Client: What surface does the binder have to cover on this Leptospira magnesium transporter? The sequence may be just one domain of the protein.

Target: MEDSKNNIIQIQIAESFMKKNTKNRFLEILRKKDRANLRKFISKENYIDWINIYTAPFEERSKIFKKYNITDFTLVFILSESITFNEKILHLGNAIEEIVGREITSIISIIPGKLALYESESEFSGFILSEPWLPKN

Starting binder, a 66-residue minibinder: MTEEEAKAAFPEQFPEFLREWEVVKAGIIAHARGLGLSDGEVEEEVRPGFKLFLSRFVEAQRAAAQ

Predicted structure:
Amino acid sequence: MEDSKNNIIQIQIAESFMKKNTKNRFLEILRKKDRANLRKFISKENYIDWINIYTAPFEERSKIFKKYNITDFTLVFILSESITFNEKILHLGNAIEEIVGREITSIISIIPGKLALYESESEFSGFILSEPWLPKN
Amino acid sequence: MTEEEAKAAFPEQFPEFLREWEVVKAGIIAHARGLGLSDGEVEEEVRPGFKLFLSRFVEAQRAAAQ
């Protein structure tokens, strides 16, 4: 994927999911195109704005998949501490198999800026969302 | 398992598998627009998508035989 397209998705992730001060540091790393520092930033697990985002545990994935019309075949963009996965596009099912539960700190962006799967070694692992995921009524 | 091997192993189920794949493939393409992928970039992802779909099919067939 071209650098400009990567930046758009990465900015959307940061705008929706990151704390203000860590977001600015993340955007500076993107501007400098410093991929080693990008992976190091992701590994620190200190940037998610937990107060202002919504979460759902991984076992609720069937409902999330149905609500957002996603499947294991949906293409996802990955920010990861791992050089193997960072800035890659994978099918969601493969991303889950390779990353989830393997202690590889990653943001698996399913719908940029709206829905992601967060794998963490030391914090919450599961879905993160920019809006309530359950339908009202 | 390859496509040819799966066709041979599950000949009665394989035609429906291919029809289902076309629906899944269309969904992959439609979602990729939201990621900003070019047609060429999408085509590069369709093959691993097929491999994943095939592996799920084979798993389901083996589970049904137990």

Consultant: It is a patch of strands and loops with helices alongside. Bear in mind that every structure and outcome here is computed rather than measured. Each trial is compared with the working design, the best so far, and all mutations are in the binder.

Client: The first trial pairs V24S in helix 2 with L52H in helix 3. What happens?

Consultant: The starting binder has no reliable placement on the target, so neither residue has known partners. The modelled interaction gets weaker. The variant is also unplaced, so contacts cannot say whether losing these hydrophobic side chains is the cause.

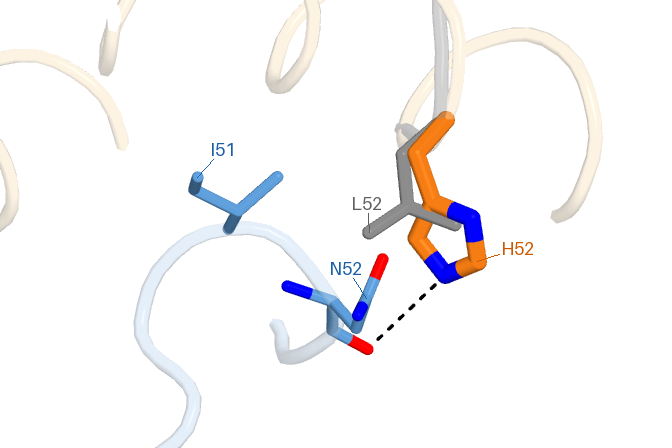
L52H near target I51 and N52, with the old binder laid onto the new pose, the old side chain gray, the new one orange and target residues blue. In every panel, a dashed line is a polar contact in that particular model; the discussion ignores those that don't recur across predictions.

Client: What about A32L with L35Y?

Consultant: Both enlarge helix 2 residues that have no established contacts. The pair is predicted to be damaging, and the added bulk yields no dependable pose.

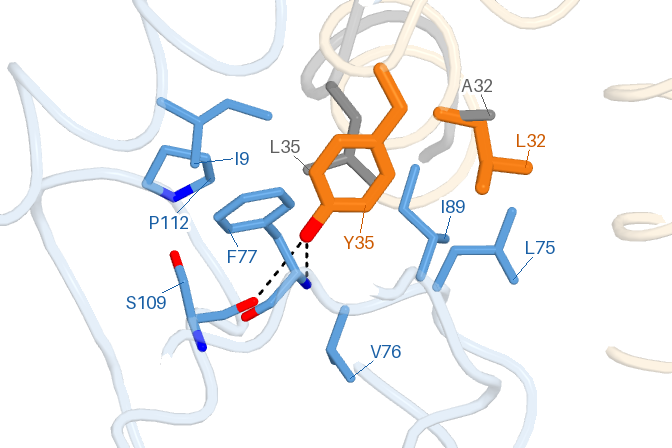
A32L and L35Y with target residues including I9, L75, F77 and I89.

Client: And P48V with F53Y, in helix 3?

Consultant: Neither old residue has a defined partner. The modelled interface deteriorates. Removing a proline can help a helix form, but this variant remains unsettled on the target.

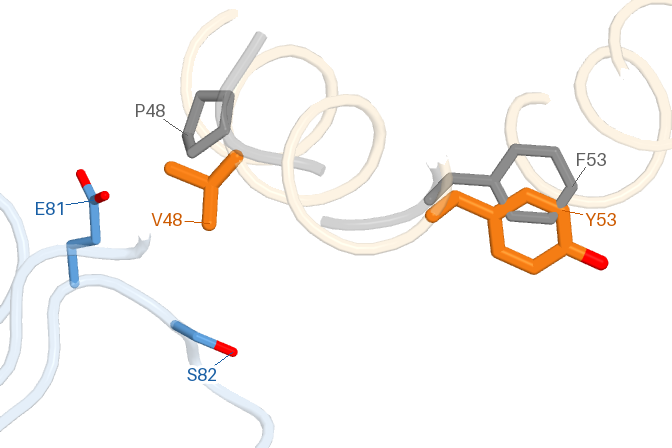
P48V and F53Y near target E81 and S82, with the old binder laid onto the new pose.

Client: Suppose helix 3 gets smaller side chains, through L52A and F53L?

Consultant: Again there are no starting contacts to go on. This variant is predicted to bind more weakly, and its position is too uncertain to show why.

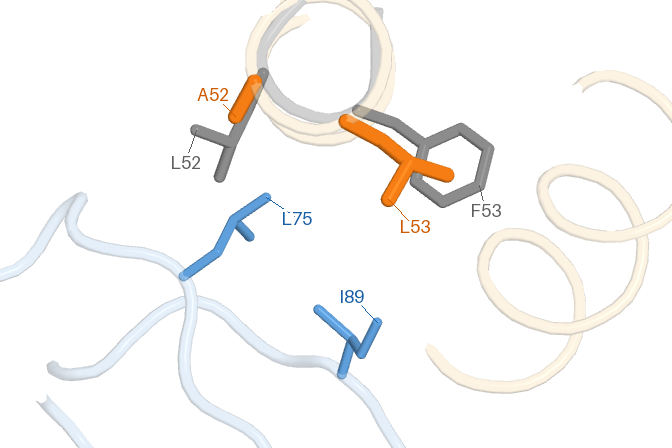
L52A and F53L near target L75 and I89, with the old binder laid onto the new pose.

Client: How do I28Y and P48T fare together?

Consultant: I28 is in helix 2 and P48 in helix 3, both without known partners. The modelled interaction weakens. Each new side chain offers a hydroxyl, but no trustworthy arrangement emerges.

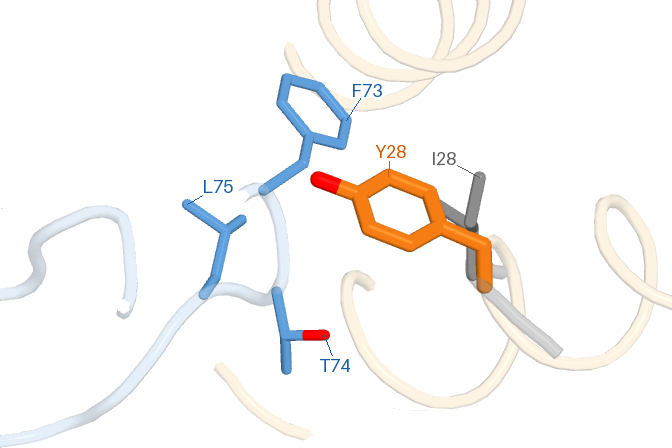
I28Y near target F73, T74 and L75, with the old binder laid onto the new pose.

Client: What does L37Y do?

Consultant: L37 lies in the loop between those helices, with no assignable contacts. Tyrosine there is predicted to be damaging, and the binder's placement stays in doubt.

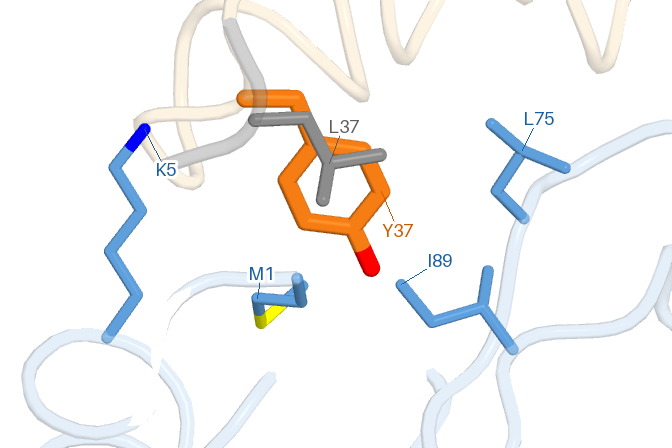
L37Y with target M1, K5, L75 and I89.

Client: And I28H by itself?

Consultant: This trades a branched hydrocarbon, its partners still undefined, for a polar ring. The modelled interface deteriorates, with no firm contacts to explain it.

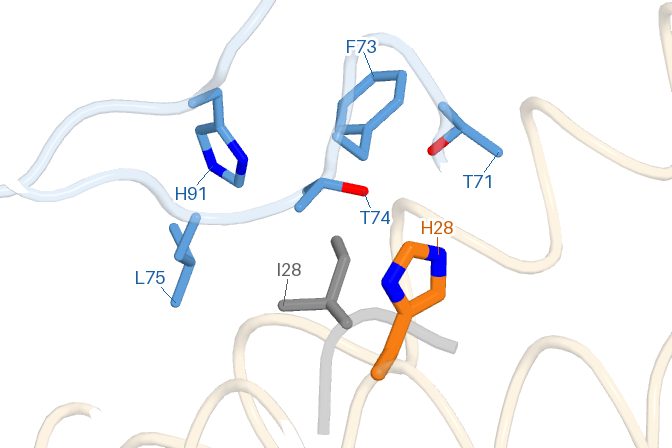
I28H with target residues including F73, T74, L75 and H91.

Client: What about P48A?

Consultant: Alanine suits helices better than this proline, which has no established target contact. The variant is predicted to bind more weakly and is still unplaced, so removing the proline is evidently not enough here.

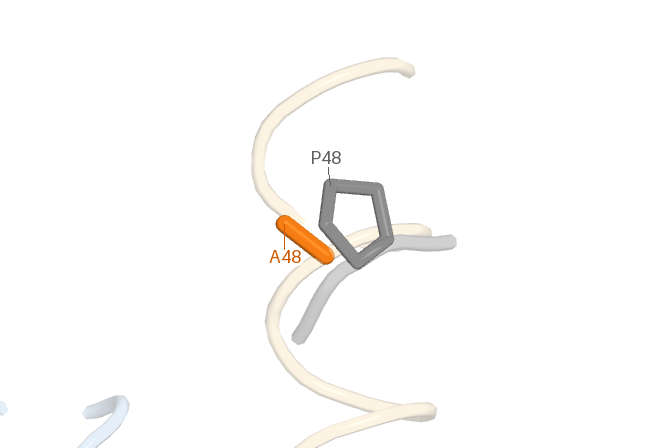
P48A, with the old binder laid onto the new pose and no target residue close enough to draw.

Client: How about Q13H with H31Q, both in helix 2?

Consultant: Neither starts with a defined partner. The modelled interaction gets much stronger, and the binder now has a credible pose. Q31 rests against target T74 and L75 and hydrogen-bonds to the L75 backbone, while H13 makes no consistent target contact. Glutamine's flexible amide suits exposed backbone groups, so Q31 is the likelier contributor, though the mutations are not tested separately. Both enter the working design.

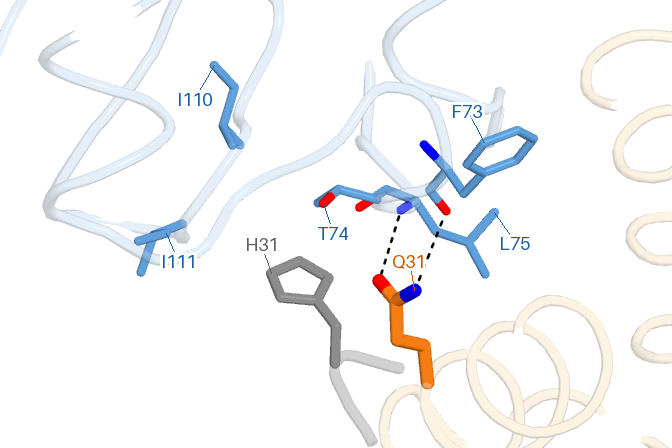
H31Q with target residues including F73, T74 and L75.

Client: What follows from E45M in helix 3?

Consultant: E45 lies against target L75, and its backbone hydrogen-bonds to target H91. With the mutation, the modelled interface improves. M45 keeps that bond and fits against target I89, L90 and H91. A flexible, nonpolar side chain probably suits this largely hydrophobic strand surface better than a charged one. The working design gains M45.

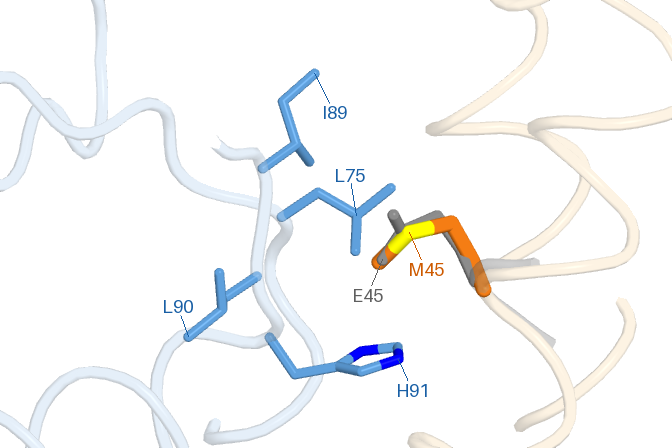
E45M with target L75, I89, L90 and H91.

Client: What about I28W with R56Y?

Consultant: I28 nestles against target F73 and H91, and R56, in helix 3, forms a salt bridge with target D72. The pair is predicted to be severely damaging, and the binder no longer has a reliable placement. Tryptophan may crowd the site, and tyrosine cannot supply the positive charge, but their effects cannot be separated.

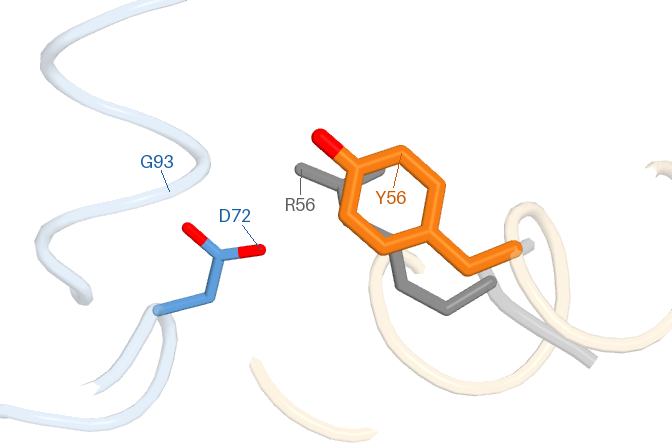
R56Y near target D72 and G93, with the variant laid onto the earlier design's pose.

Client: And I28T with F53R?

Consultant: Here I28 and F53 both lean on target F73, with I28 also meeting H91. The modelled interaction gets far weaker. T28 only grazes H91, although R53 still reaches F73. Binder V24 loses F73, and Q31 loses both its contact with T74 and a hydrogen bond to the F73 backbone. Making this hydrophobic cluster more polar plausibly loosens helix 2, but either mutation could be responsible.

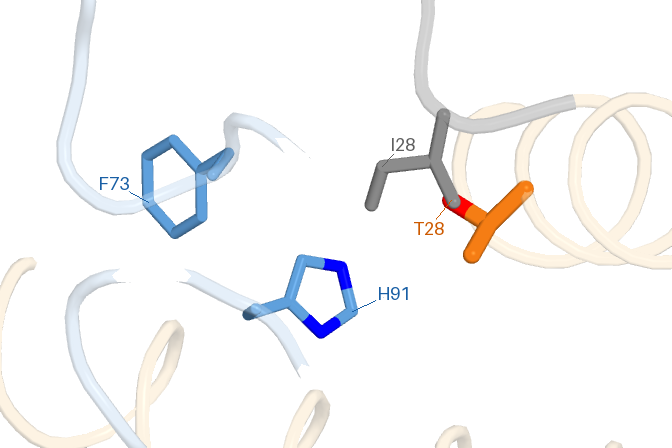
I28T with target F73 and H91.

Client: What happens with G49S and F53Y?

Consultant: G49, in helix 3, hydrogen-bonds through its backbone to target H91, while F53 contacts F73. The modelled interface deteriorates sharply. S49 touches and hydrogen-bonds to H91, and Y53 stays on F73. M45 gains target L75 and L52 gains H91, but V24 and I28 lose F73, and L37 loses target M1. A side chain at 49 may shift the helices off their seat, though the tyrosine could contribute.

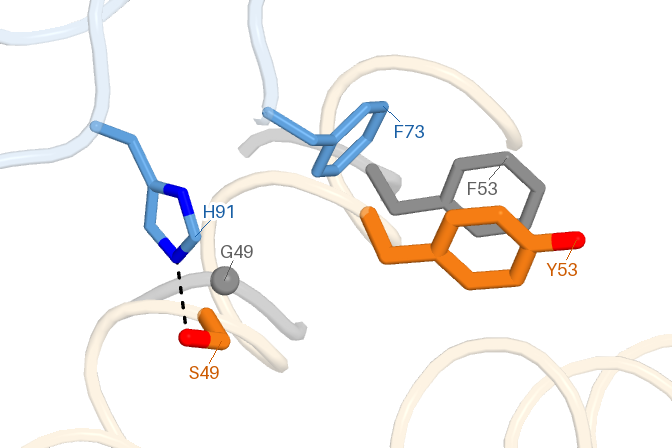
G49S and F53Y with target F73 and H91.

Client: What about G34Y, near the end of helix 2?

Consultant: G34 has no persistent target contact. Tyrosine is predicted to be tolerated, with essentially no change. It merely brushes target K5, presumably too peripheral to matter, so the working design keeps glycine.

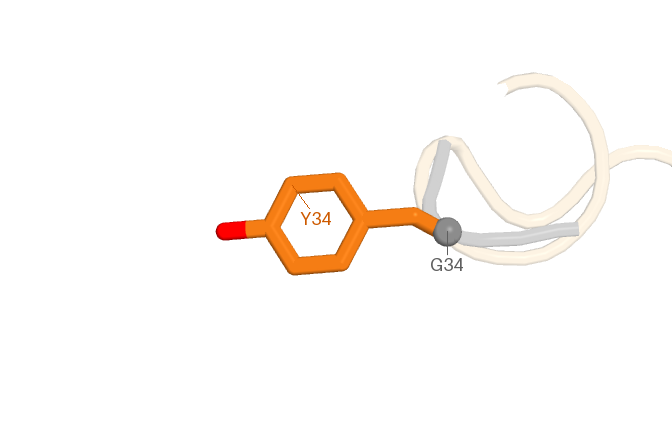
G34Y, with no target residue close enough to draw.

Client: And G36K with E41Y?

Consultant: G36, in the loop, skims target K5, and E41, in helix 3, hydrogen-bonds to the backbone of target M1. This variant is predicted to bind more weakly. K36 hardly reaches M1, and Y41 makes only glancing contact with I89. The lost hydrogen bond or the loss of a flexible loop glycine could account for it.

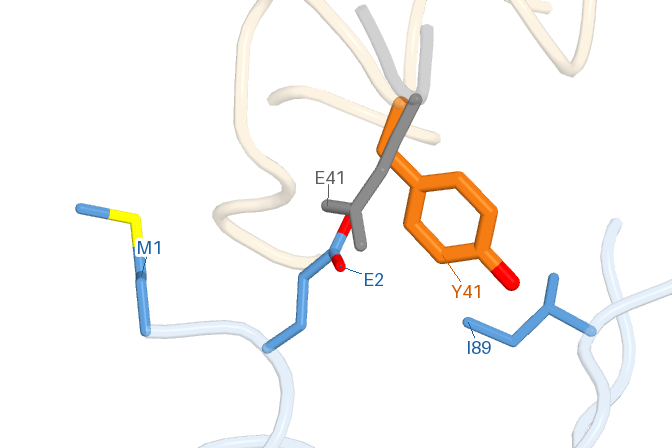
E41Y with target M1, E2 and I89.

Client: What does G49A do alone?

Consultant: It adds just a methyl group where the glycine backbone bonds to target H91. The modelled interaction gets much weaker. A49 presses on H91 without that hydrogen bond, and M45 trades L90 and H91 for L75. Together with the serine variant, this suggests that the helix approaches H91 too closely to accommodate a side chain.

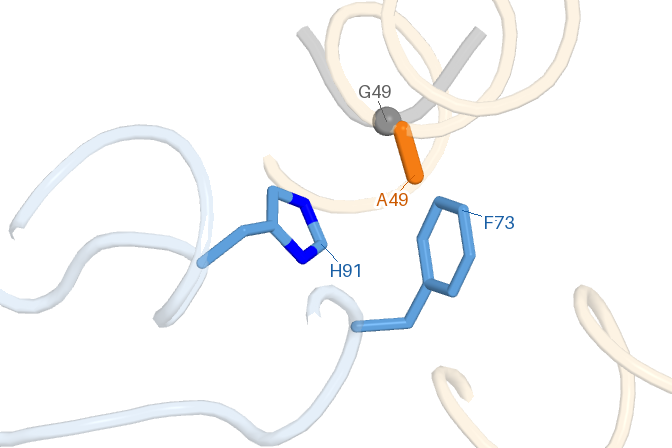
G49A with target F73 and H91.

Client: How about P48S with F53A?

Consultant: P48 sits against target H91, and F53 against F73. The pair is predicted to be advantageous. S48 hydrogen-bonds to H91, A53 still touches F73, and L52 gains H91. M45 moves from L90 and H91 to L75, as it does with G49A, so that shift alone says little about the outcome. The serine's hydroxyl may suit the histidine, and alanine may allow a closer fit, but neither is tested alone. Both join the working design.

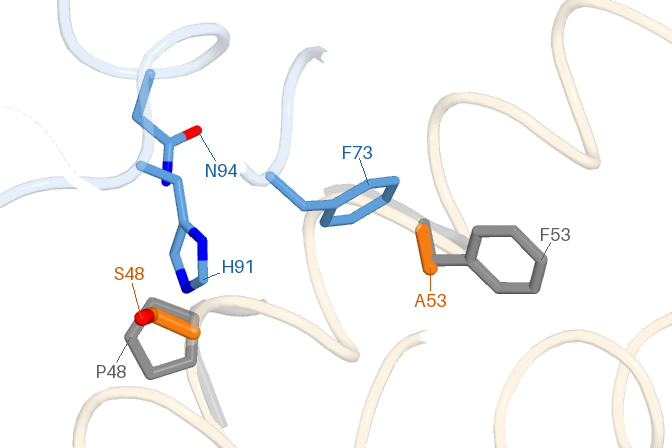
P48S and F53A with target F73, H91 and N94.

Client: Which design comes out best overall?

Consultant: That one, carrying Q13H, H31Q, E45M, P48S and F53A. It is predicted to bind far more tightly than the start, with a confidently modelled interface.

Final binder: MTEEEAKAAFPEHFPEFLREWEVVKAGIIAQARGLGLSDGEVEEMVRSGFKLALSRFVEAQRAAAQ

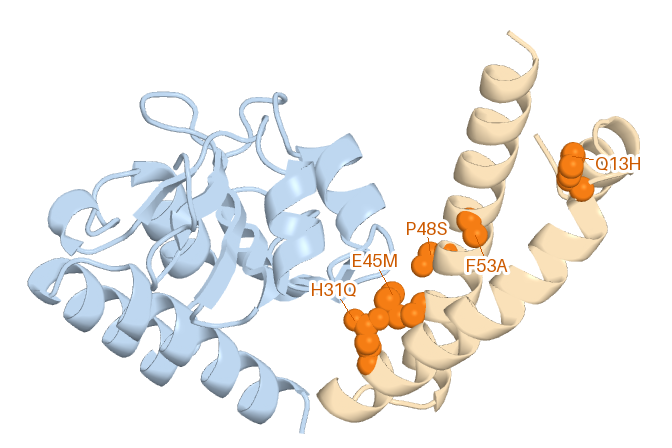
The whole final complex, with the target pale blue, the binder pale orange and side chains that differ from the start shown as orange spheres.

Client: So what does this target want from a binder?

Consultant: The predictions favor nonpolar cover for target F73, supplied by binder V24, I28, L52 and A53, and for target L75 and I89, where L35 meets both and M45 meets L75. They also favor precise polar partners: glutamine at 31 for the backbone of target F73 and L75, and serine at 48 plus the backbones of 45 and 49 for target H91. At the edge, binder R56 offers a positive charge to target D72 and E97. Binder E59 sits near the like-charged E97, a possible repulsion that remains untested.

The clearest thing to avoid is a side chain at 49, where glycine is favored. Bulky or polar replacements for I28 also fare poorly in the predictions, as do variants giving up R56 or E41, though most of that evidence comes from paired mutations.